Side-chain replacements in a minibinder against a HIT domain-containing protein

The starting design was a helical minibinder of 66 residues that lay against its target, a HIT domain-containing protein, chiefly through its third helix.

Target sequence: MNSPASPETQYITESPKMTLHDTYDPDNIFAKILRGEMPAVKVYEDDAALAFMDVFPQSEGHTLVVPKGVEARNLLDMPADKLGPYVAAVQKVAQAVEAALTPDGLVVTQFNGAPAGQTVYHLHFHIIPRWKDVALDRHGSGEMADTAKLGVLADRIKSKV

Starting binder sequence: MTEEERLVKEAEELLEKFKNAGPRKKKEYDKQLLKVMKTGMRKYPASQKLHSVFFLTVHAVGEAGK

A model of the two together, with the target as the first chain:
Amino acid sequence: MNSPASPETQYITESPKMTLHDTYDPDNIFAKILRGEMPAVKVYEDDAALAFMDVFPQSEGHTLVVPKGVEARNLLDMPADKLGPYVAAVQKVAQAVEAALTPDGLVVTQFNGAPAGQTVYHLHFHIIPRWKDVALDRHGSGEMADTAKLGVLADRIKSKV
Amino acid sequence: MTEEERLVKEAEELLEKFKNAGPRKKKEYDKQLLKVMKTGMRKYPASQKLHSVFFLTVHAVGEAGK
């Protein structure tokens, strides 16, 4: 006879909890940056979006773009009527990054849910410059950005917006 | 106290020391901060408290360089 306390007898009353469908937490770090409660090295802002430097970059110039005026955890939660202006801002920032740093390519990527690699639950796009024959810094092995260099990079990107 | 909480506390303490230090000691604390934060982000990449210390550290180091 199986043990009555085995792990296979979990509570059925608990609703499935998925990182994709949890409620928006207004205390996430990007929400705090948007409210001015936490500093960031900003490179662009309009009515739809805020862009700022990633402080643990995978490559030089790694930039984040978050939507404003929405409580969207991921792309699935984003209101359709706000998506266009937000993605237009992502494009504009990507163009500025390219003009400022002249990479050989850009990764523009976005993750939905922790299993897919999302770590902050406010919708954001990564803009990651790439150069031929230069490997990305690995997540656990990368470096926190040199802040003086981060400011200089931000000023270069701002100048091309 | 969890390992995550210990790393956050260590990083916050180093940041405070950095803010109050002269230029040579700021350089030393900056290096120690980078080590703690690299470890914390590798092990706890979803930690909102570590992310907060990261952004505060970048800001503080940037202000010191002006």
């Amino acid at each position: 006879m199986n043990s009555p306390a085995s792990p296979e007898t979990q509570y059925i009353t608990e609703s499935p909890k998925m990182t994709l469908h949890d409620t928006y937490d207004p205390d996430n770090i990007f929400a705090k940056i948007l409210r001015g409660e936490m500093p960031a090295v900003k490179v662009y802002e309009d009515d739809a979006a805020l862009a700022f430097m990633d402080v643990f970059p995978q490559s030089e110039g790694h930039t984040l773009v978050v939507p404003k005026g929405v409580e969207a955890r991921n792309l699935l939660d984003m209101p359709a009527d706000k998506l266009g202006p937000y993605v237009a801002a992502v494009q504009k920032v990507a163009q500025a990054v390219e003009a400022a740093l002249t990479p050989d390519g850009l990764v523009v990527t976005q993750f939905n849910g922790a299993p897919a690699g999302q770590t902050v639950y406010h919708l954001h796009f990564h803009i990651i410059p790439r150069w031929k024959d230069v490997a990305l810094d690995r997540h656990g092995s990368g470096e926190m950005a040199d802040t003086a260099k981060l400011g200089v990079l931000a000023d270069r990107i701002k100048s091309k917006v | 106290m969890t390992e995550e909480e210990r790393l956050v506390k260590e990083a916050e303490e180093l940041l405070e020391k950095f803010k109050n230090a002269g230029p040579r000691k700021k350089k030393e604390y900056d290096k120690q901060l980078l080590k703690v934060m690299k470890t914390g982000m590798r092990k706890y990449p979803a930690s909102q408290k570590l992310h907060s210390v990261f952004f505060l550290t970048v800001h503080a180091v940037g202000e010191a360089g002006k």

On that helix, Gln48 hydrogen-bonded to the backbone of target Ile29 and Thr119, and Phe55 sat among target Ile29, Ile33, Met38, Ala40, Phe52 and Val55. Farther along, binder Val58 and Val61 met target Thr147, while Leu34 and Met37 of the second helix rested on target Met144. All structures and outcomes described here are model predictions, and none was tested by experiment.

1. Replacing binder Phe55 with Ile moved predicted binding upward. The binder shifted, and the smaller, branched side chain lay on target Pro39, Ala40 and Val41. Binder Asp30 gained a hydrogen bond to target Thr147, and Gln48 exchanged its bond to target Ile29 for bonds to Lys32 and the Asp27 backbone. The benefit may therefore have come from the new seating as a whole. This variant became the current lead.

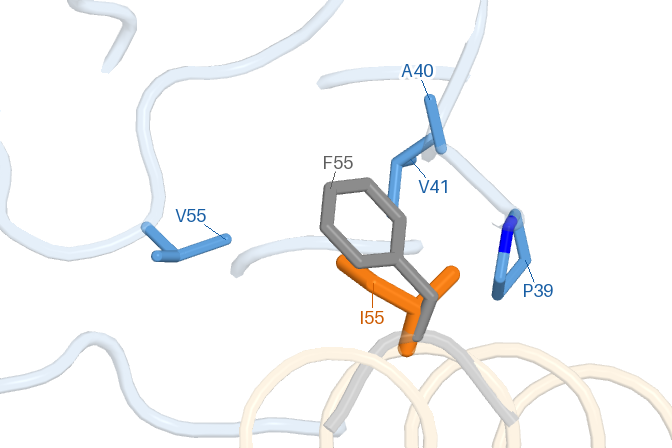
Phe55 to Ile beside target Pro39, Ala40, Val41 and Val55, with the old binder laid onto the new pose; the old side chain is gray, the new one orange and the target residues blue. Throughout, dashed lines are the polar contacts of just the one model drawn; only those that persist from model to model count as bonds in the text.

2. With Asp30 changed to Glu in the second helix, the binder was predicted to bind far less avidly. Aspartate had hydrogen-bonded to target Thr147, whereas the variant could not be placed reliably. Since the charge was conserved, the added length was the likely difficulty.

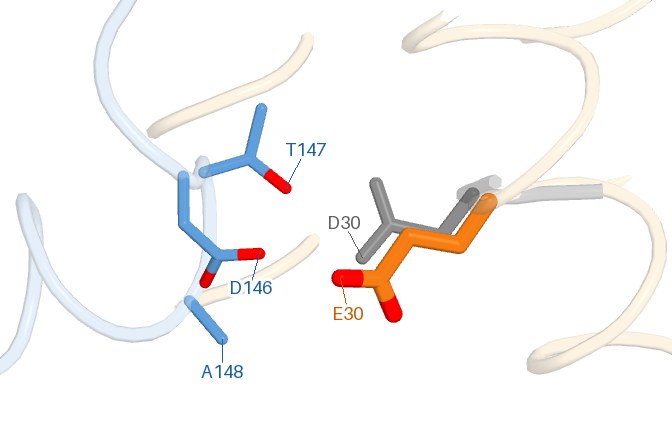
Asp30 to Glu, laid onto the earlier pose, near target Asp146, Thr147 and Ala148.

3. Given Thr57 to Ser, the binder was expected to bind worse. Threonine had rested against target Thr147 from the third helix, and serine left the docking uncertain. The methyl group that serine lacks may have supplied useful packing.

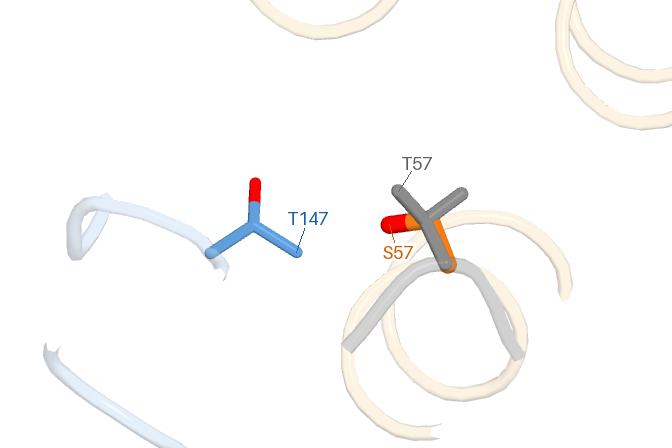
Thr57 to Ser beside target Thr147.

4. When binder Phe54 was changed to Asn, the modelled hold on the target became much weaker. The ring had lain against target Val55, Met144, Ala145, Thr147 and Leu150, and no dependable arrangement emerged for the variant. A small polar amide was probably a poor match for this largely nonpolar patch.

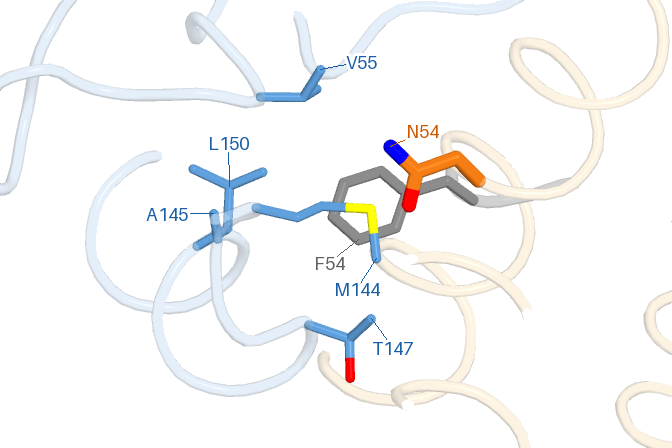
Phe54 to Asn, laid onto the earlier pose, among target Val55, Met144, Thr147 and Leu150.

5. The variant combining Lys38 to His with Gln48 to Phe fell far short of the current lead in predicted binding. Binder Lys38 had touched target Met144, and Gln48 had bonded to target Asp27 and Lys32. The variant had no trustworthy placement. Phenylalanine cannot make those hydrogen bonds, but either replacement could have caused the loss.

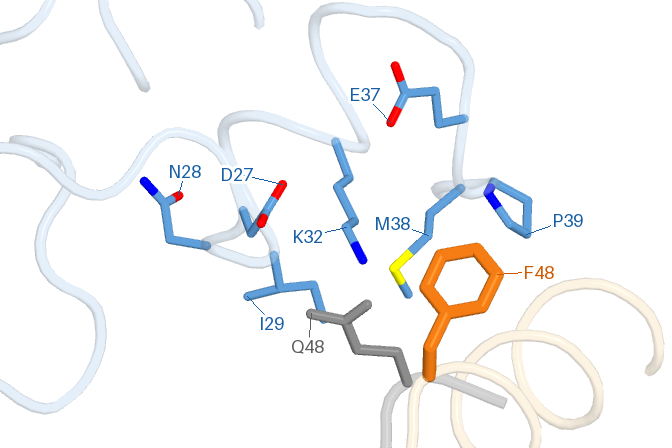
Gln48 to Phe, laid onto the earlier pose, near target Asp27, Lys32 and Met38.

6. Changing binder Leu34 to Met left predicted binding about level. Methionine kept the contact with target Met144 and also reached Thr147, apparently serving much as leucine had. The replacement was not retained.

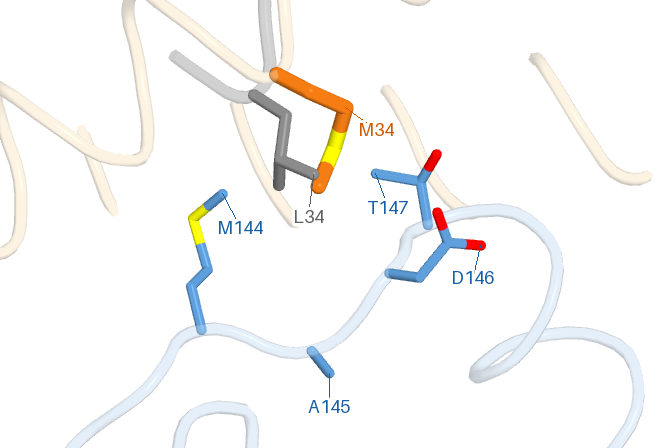
Leu34 to Met beside target Met144 through Thr147.

7. With Ile55 changed to Met, the binder was predicted to bind much less avidly. Isoleucine had fitted against target Pro39, Ala40 and Val41, but the variant found no convincing seat. In this pose, a longer and more flexible chain may have supported the helix less well.

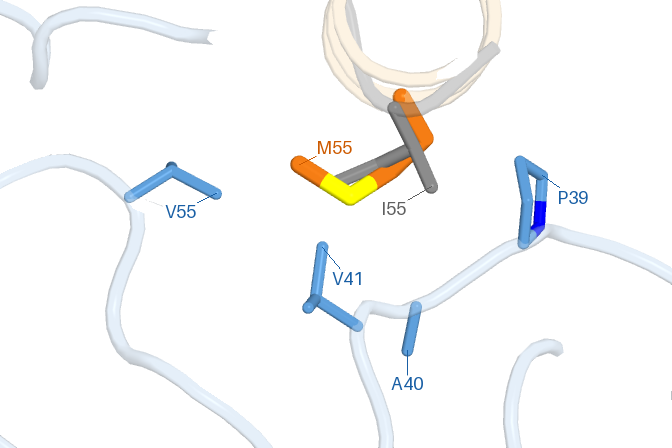
Ile55 to Met near target Pro39, Ala40, Val41 and Val55.

8. Given Gln48 to Thr, the binder was expected to bind worse. Its position on the target became doubtful. Threonine is polar, but it was probably too short to reproduce glutamine's bonds to target Lys32 and the Asp27 backbone.

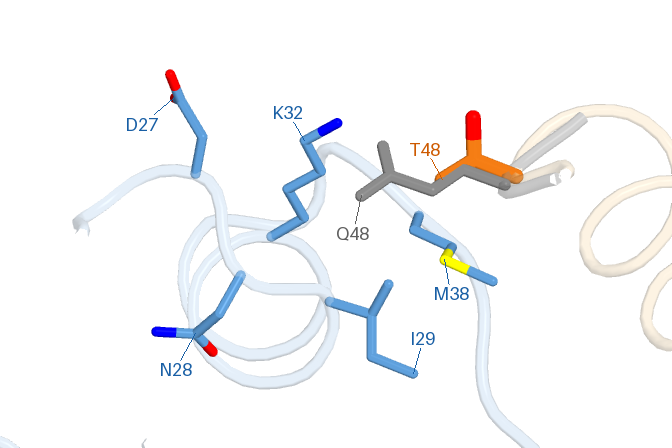
Gln48 to Thr near target Asp27, Asn28, Ile29 and Lys32.

9. When binder Ser52 was changed to Glu, the target was predicted to be held more tightly. Serine had touched target Pro39; glutamate lay along Ile29 and Met38 and formed a salt bridge with Lys32, plausibly suiting a nonpolar surface edged by a positive charge. The binder shifted, bringing Ala46 onto target Thr119 and Phe54 onto target Phe56, while its Asp30 and Gln48 lost their respective bonds to target Thr147 and Lys32. The variant became the current lead.

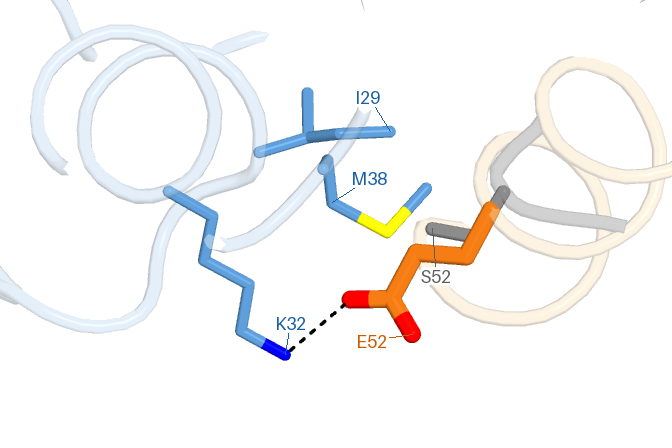
Ser52 to Glu, with the old binder laid onto the new pose, beside target Ile29, Lys32 and Met38.

10. The variant pairing Leu34 to Arg with Gly62 to Met far outperformed the current lead in computed binding. Glycine had only grazed target Thr147, whereas methionine, late in the third helix, reached Val41, Thr147 and Leu150. Arg34 kept leucine's contact with target Met144, and binder Lys38 gained a salt bridge to target Glu143. Filling the space beside position 62 is a reasonable explanation, although the replacements were not tested separately. Both were carried forward.

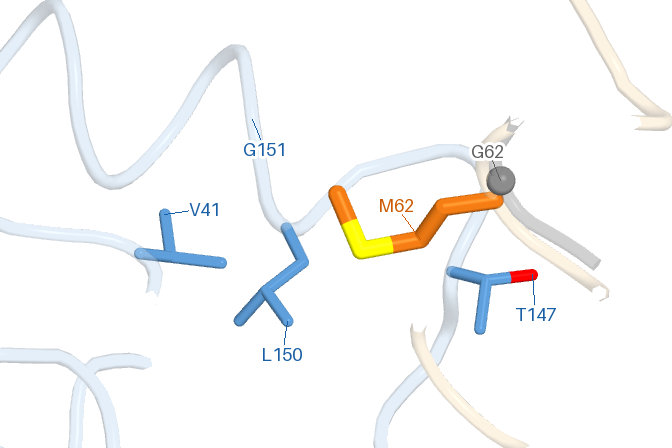
Gly62 to Met among target Val41, Thr147, Leu150 and Gly151.

11. Changing binder Ala46 to Glu and Met62 to Val sent predicted binding downward. Loop position 46 hardly met target Thr119 before or after. Valine lost target Val41 and only brushed Thr147, Leu150 and Gly151, suggesting that methionine's reach mattered, though the new charge may also have contributed.

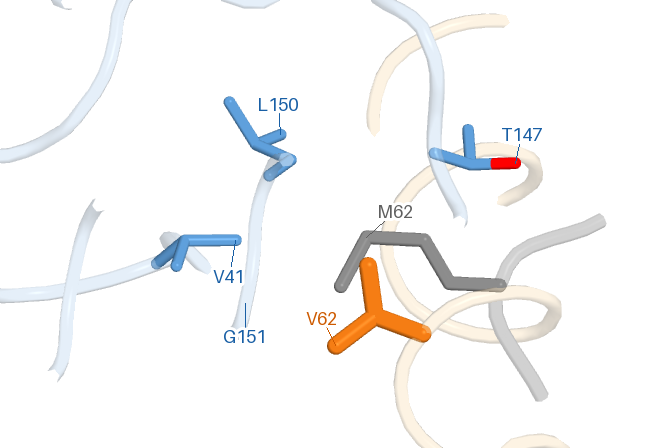
Met62 to Val near target Val41, Thr147, Leu150 and Gly151.

12. With Met37 changed to Phe and His59 to Ala, the binder was predicted to bind much as before. Phenylalanine only skimmed target Phe56 and Met144, where methionine had packed, and alanine kept target Pro39 but lost Ala40. The binder moved, and new contacts from its Phe54 to target Val55 and Met144 may have compensated. Neither replacement was kept.

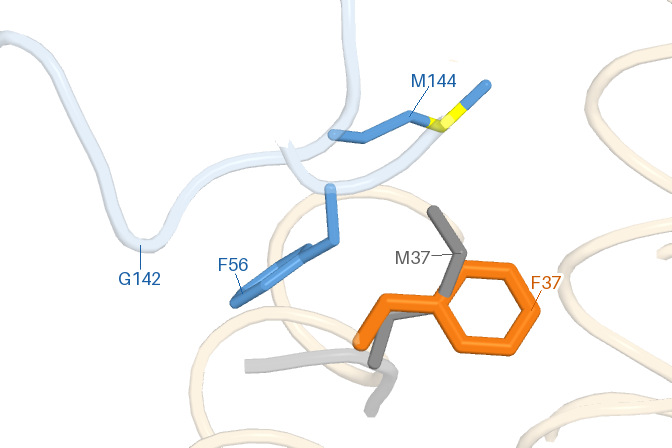
Met37 to Phe beside target Phe56, Gly142 and Met144.

13. Given Met37 to Phe alone, the binder was expected to bind about the same. Looser contact at position 37 again came with Phe54 reaching target Val55 and Met144. Comparison with the preceding variant suggested that the binder's His59 ring added little in this setting. The current lead stood.

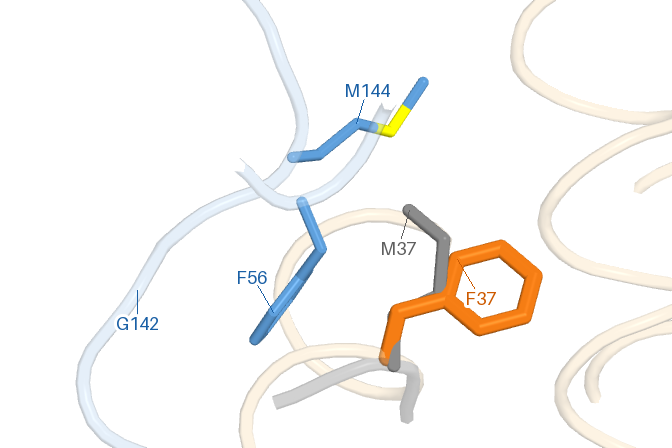
Met37 to Phe as a single replacement, near target Phe56, Gly142 and Met144.

14. When binder Ile55 was returned to Phe, the modelled hold was about equally tight. The ring exchanged isoleucine's contacts with target Met38 and Pro39 for Ile29, Ile33, Ala40, Phe52 and Val55. Isoleucine was retained, but its earlier advantage seemed to depend on the surrounding sequence and pose.

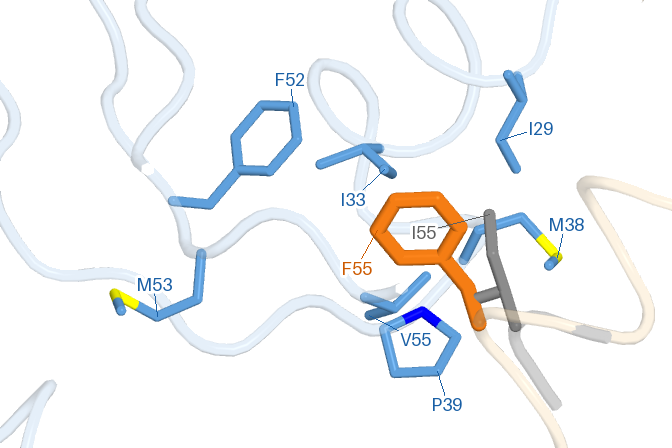
Ile55 to Phe among target Ile29, Ile33, Met38, Pro39, Phe52 and Val55.

15. The variant with Arg42 to His and Ile55 to Val paralleled the current lead in predicted binding. Position 42 stayed at the fringe, near target Gly140. The new valine kept target Met38 and traded Pro39 for Ile29, so a smaller branched residue appeared adequate. Neither replacement was adopted.

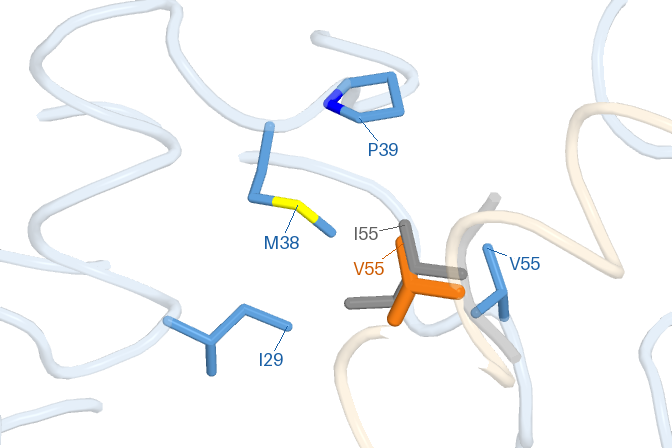
Ile55 to Val near target Ile29, Met38, Pro39 and Val55.

16. Replacing binder Met37 with Arg lowered predicted binding. Arginine still met target Met144 but lost Phe56, and binder Arg34 lost its own contact with Met144. A charged group probably suited this nonpolar site less than methionine or phenylalanine did.

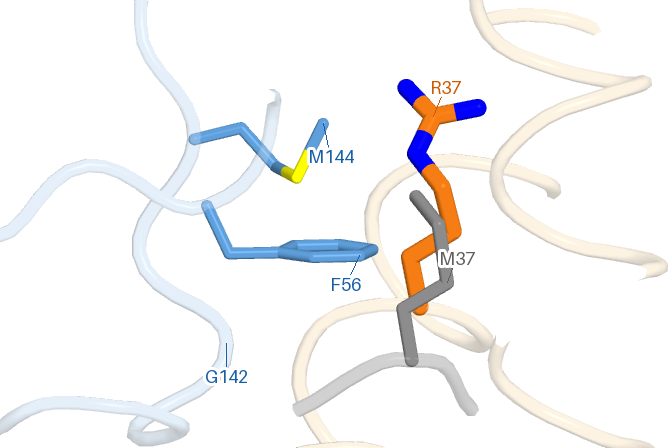
Met37 to Arg beside target Phe56, Gly142 and Met144.

17. With Glu52 changed to Trp, the binder was predicted to bind far less avidly. Tryptophan touched target Ile29, Lys32 and Met38 but could not form the salt bridge, and binder Gln48 lost its hold on target Asp27, Asn28 and Ile29. The missing charge and the added bulk may both have been costly.

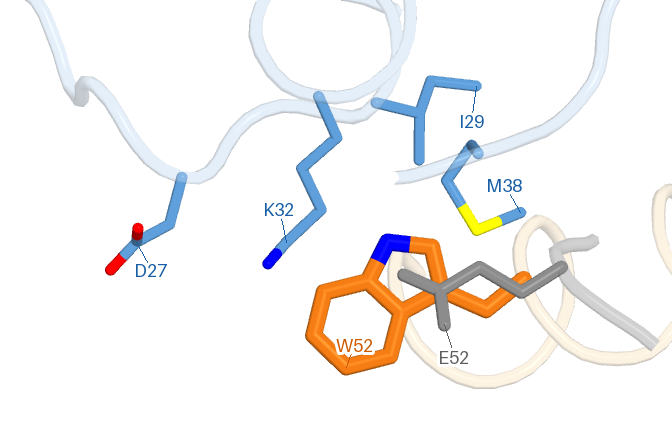
Glu52 to Trp near target Asp27, Ile29, Lys32 and Met38.

18. Given His51 to Leu and Phe54 to Gly, the binder was expected to bind better. Leucine kept histidine's contact with target Ile29 and added Phe56, which glycine now scarcely reached. Binder Arg34 gained hydrogen bonds to the backbone of target Met144 and Ala145. Leucine may have taken over the ring's role, which had narrowed since asparagine was tried at position 54, but neither replacement could be credited alone. Both were kept.

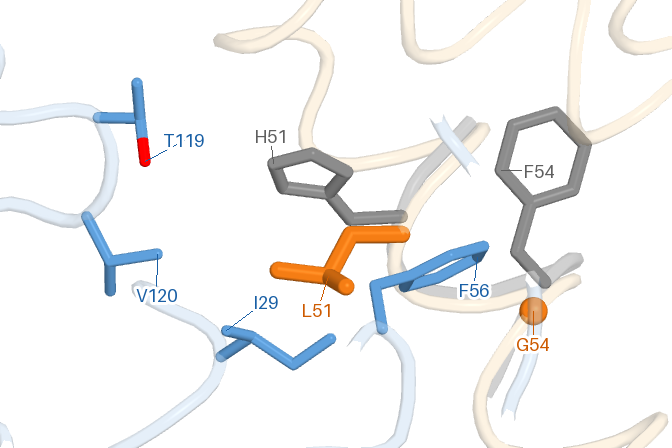
His51 to Leu and Phe54 to Gly near target Ile29, Phe56, Thr119 and Val120.

This last variant was the best of the series, with a confidently modelled interface and far better predicted binding than the start. It carried Leu34 to Arg, His51 to Leu, Ser52 to Glu, Phe54 to Gly, Phe55 to Ile and Gly62 to Met.

Final binder sequence: MTEEERLVKEAEELLEKFKNAGPRKKKEYDKQLRKVMKTGMRKYPASQKLLEVGILTVHAVMEAGK

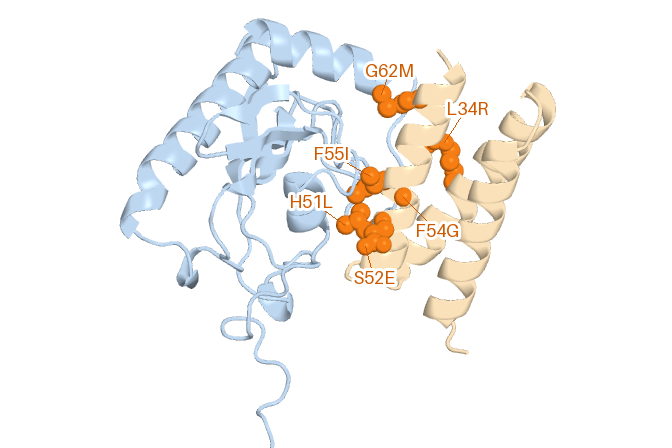
The final complex, with the target pale blue, the binder pale orange and the side chains that differ from the start as orange spheres.

For this target, the predictions favored a largely nonpolar third helix anchored by two polar residues: Gln48, long enough to bond to the target backbone around Asp27 and Ile29, and Glu52, paired with target Lys32. They favored Leu51 against target Ile29 and Phe56, in combination with Gly54, and a long Met62 against target Val41 and Thr147, in combination with Arg34. Binder position 55 accepted Ile, Phe or Val in the later designs. On the second helix, the preferred arrangement set Arg34 along the backbone of target Met144 and Ala145, a nonpolar residue 37 near target Phe56, and Lys38 opposite target Glu143.

The predictions argued against shortening binder Gln48, putting Trp at 52 or Arg at 37, and combining Val62 with Glu46. In the earlier pose they also disfavored Glu30, Asn54, Met55 and Ser57 in the binder, a reminder that even conservative replacements can be costly and that each must be judged in its own background.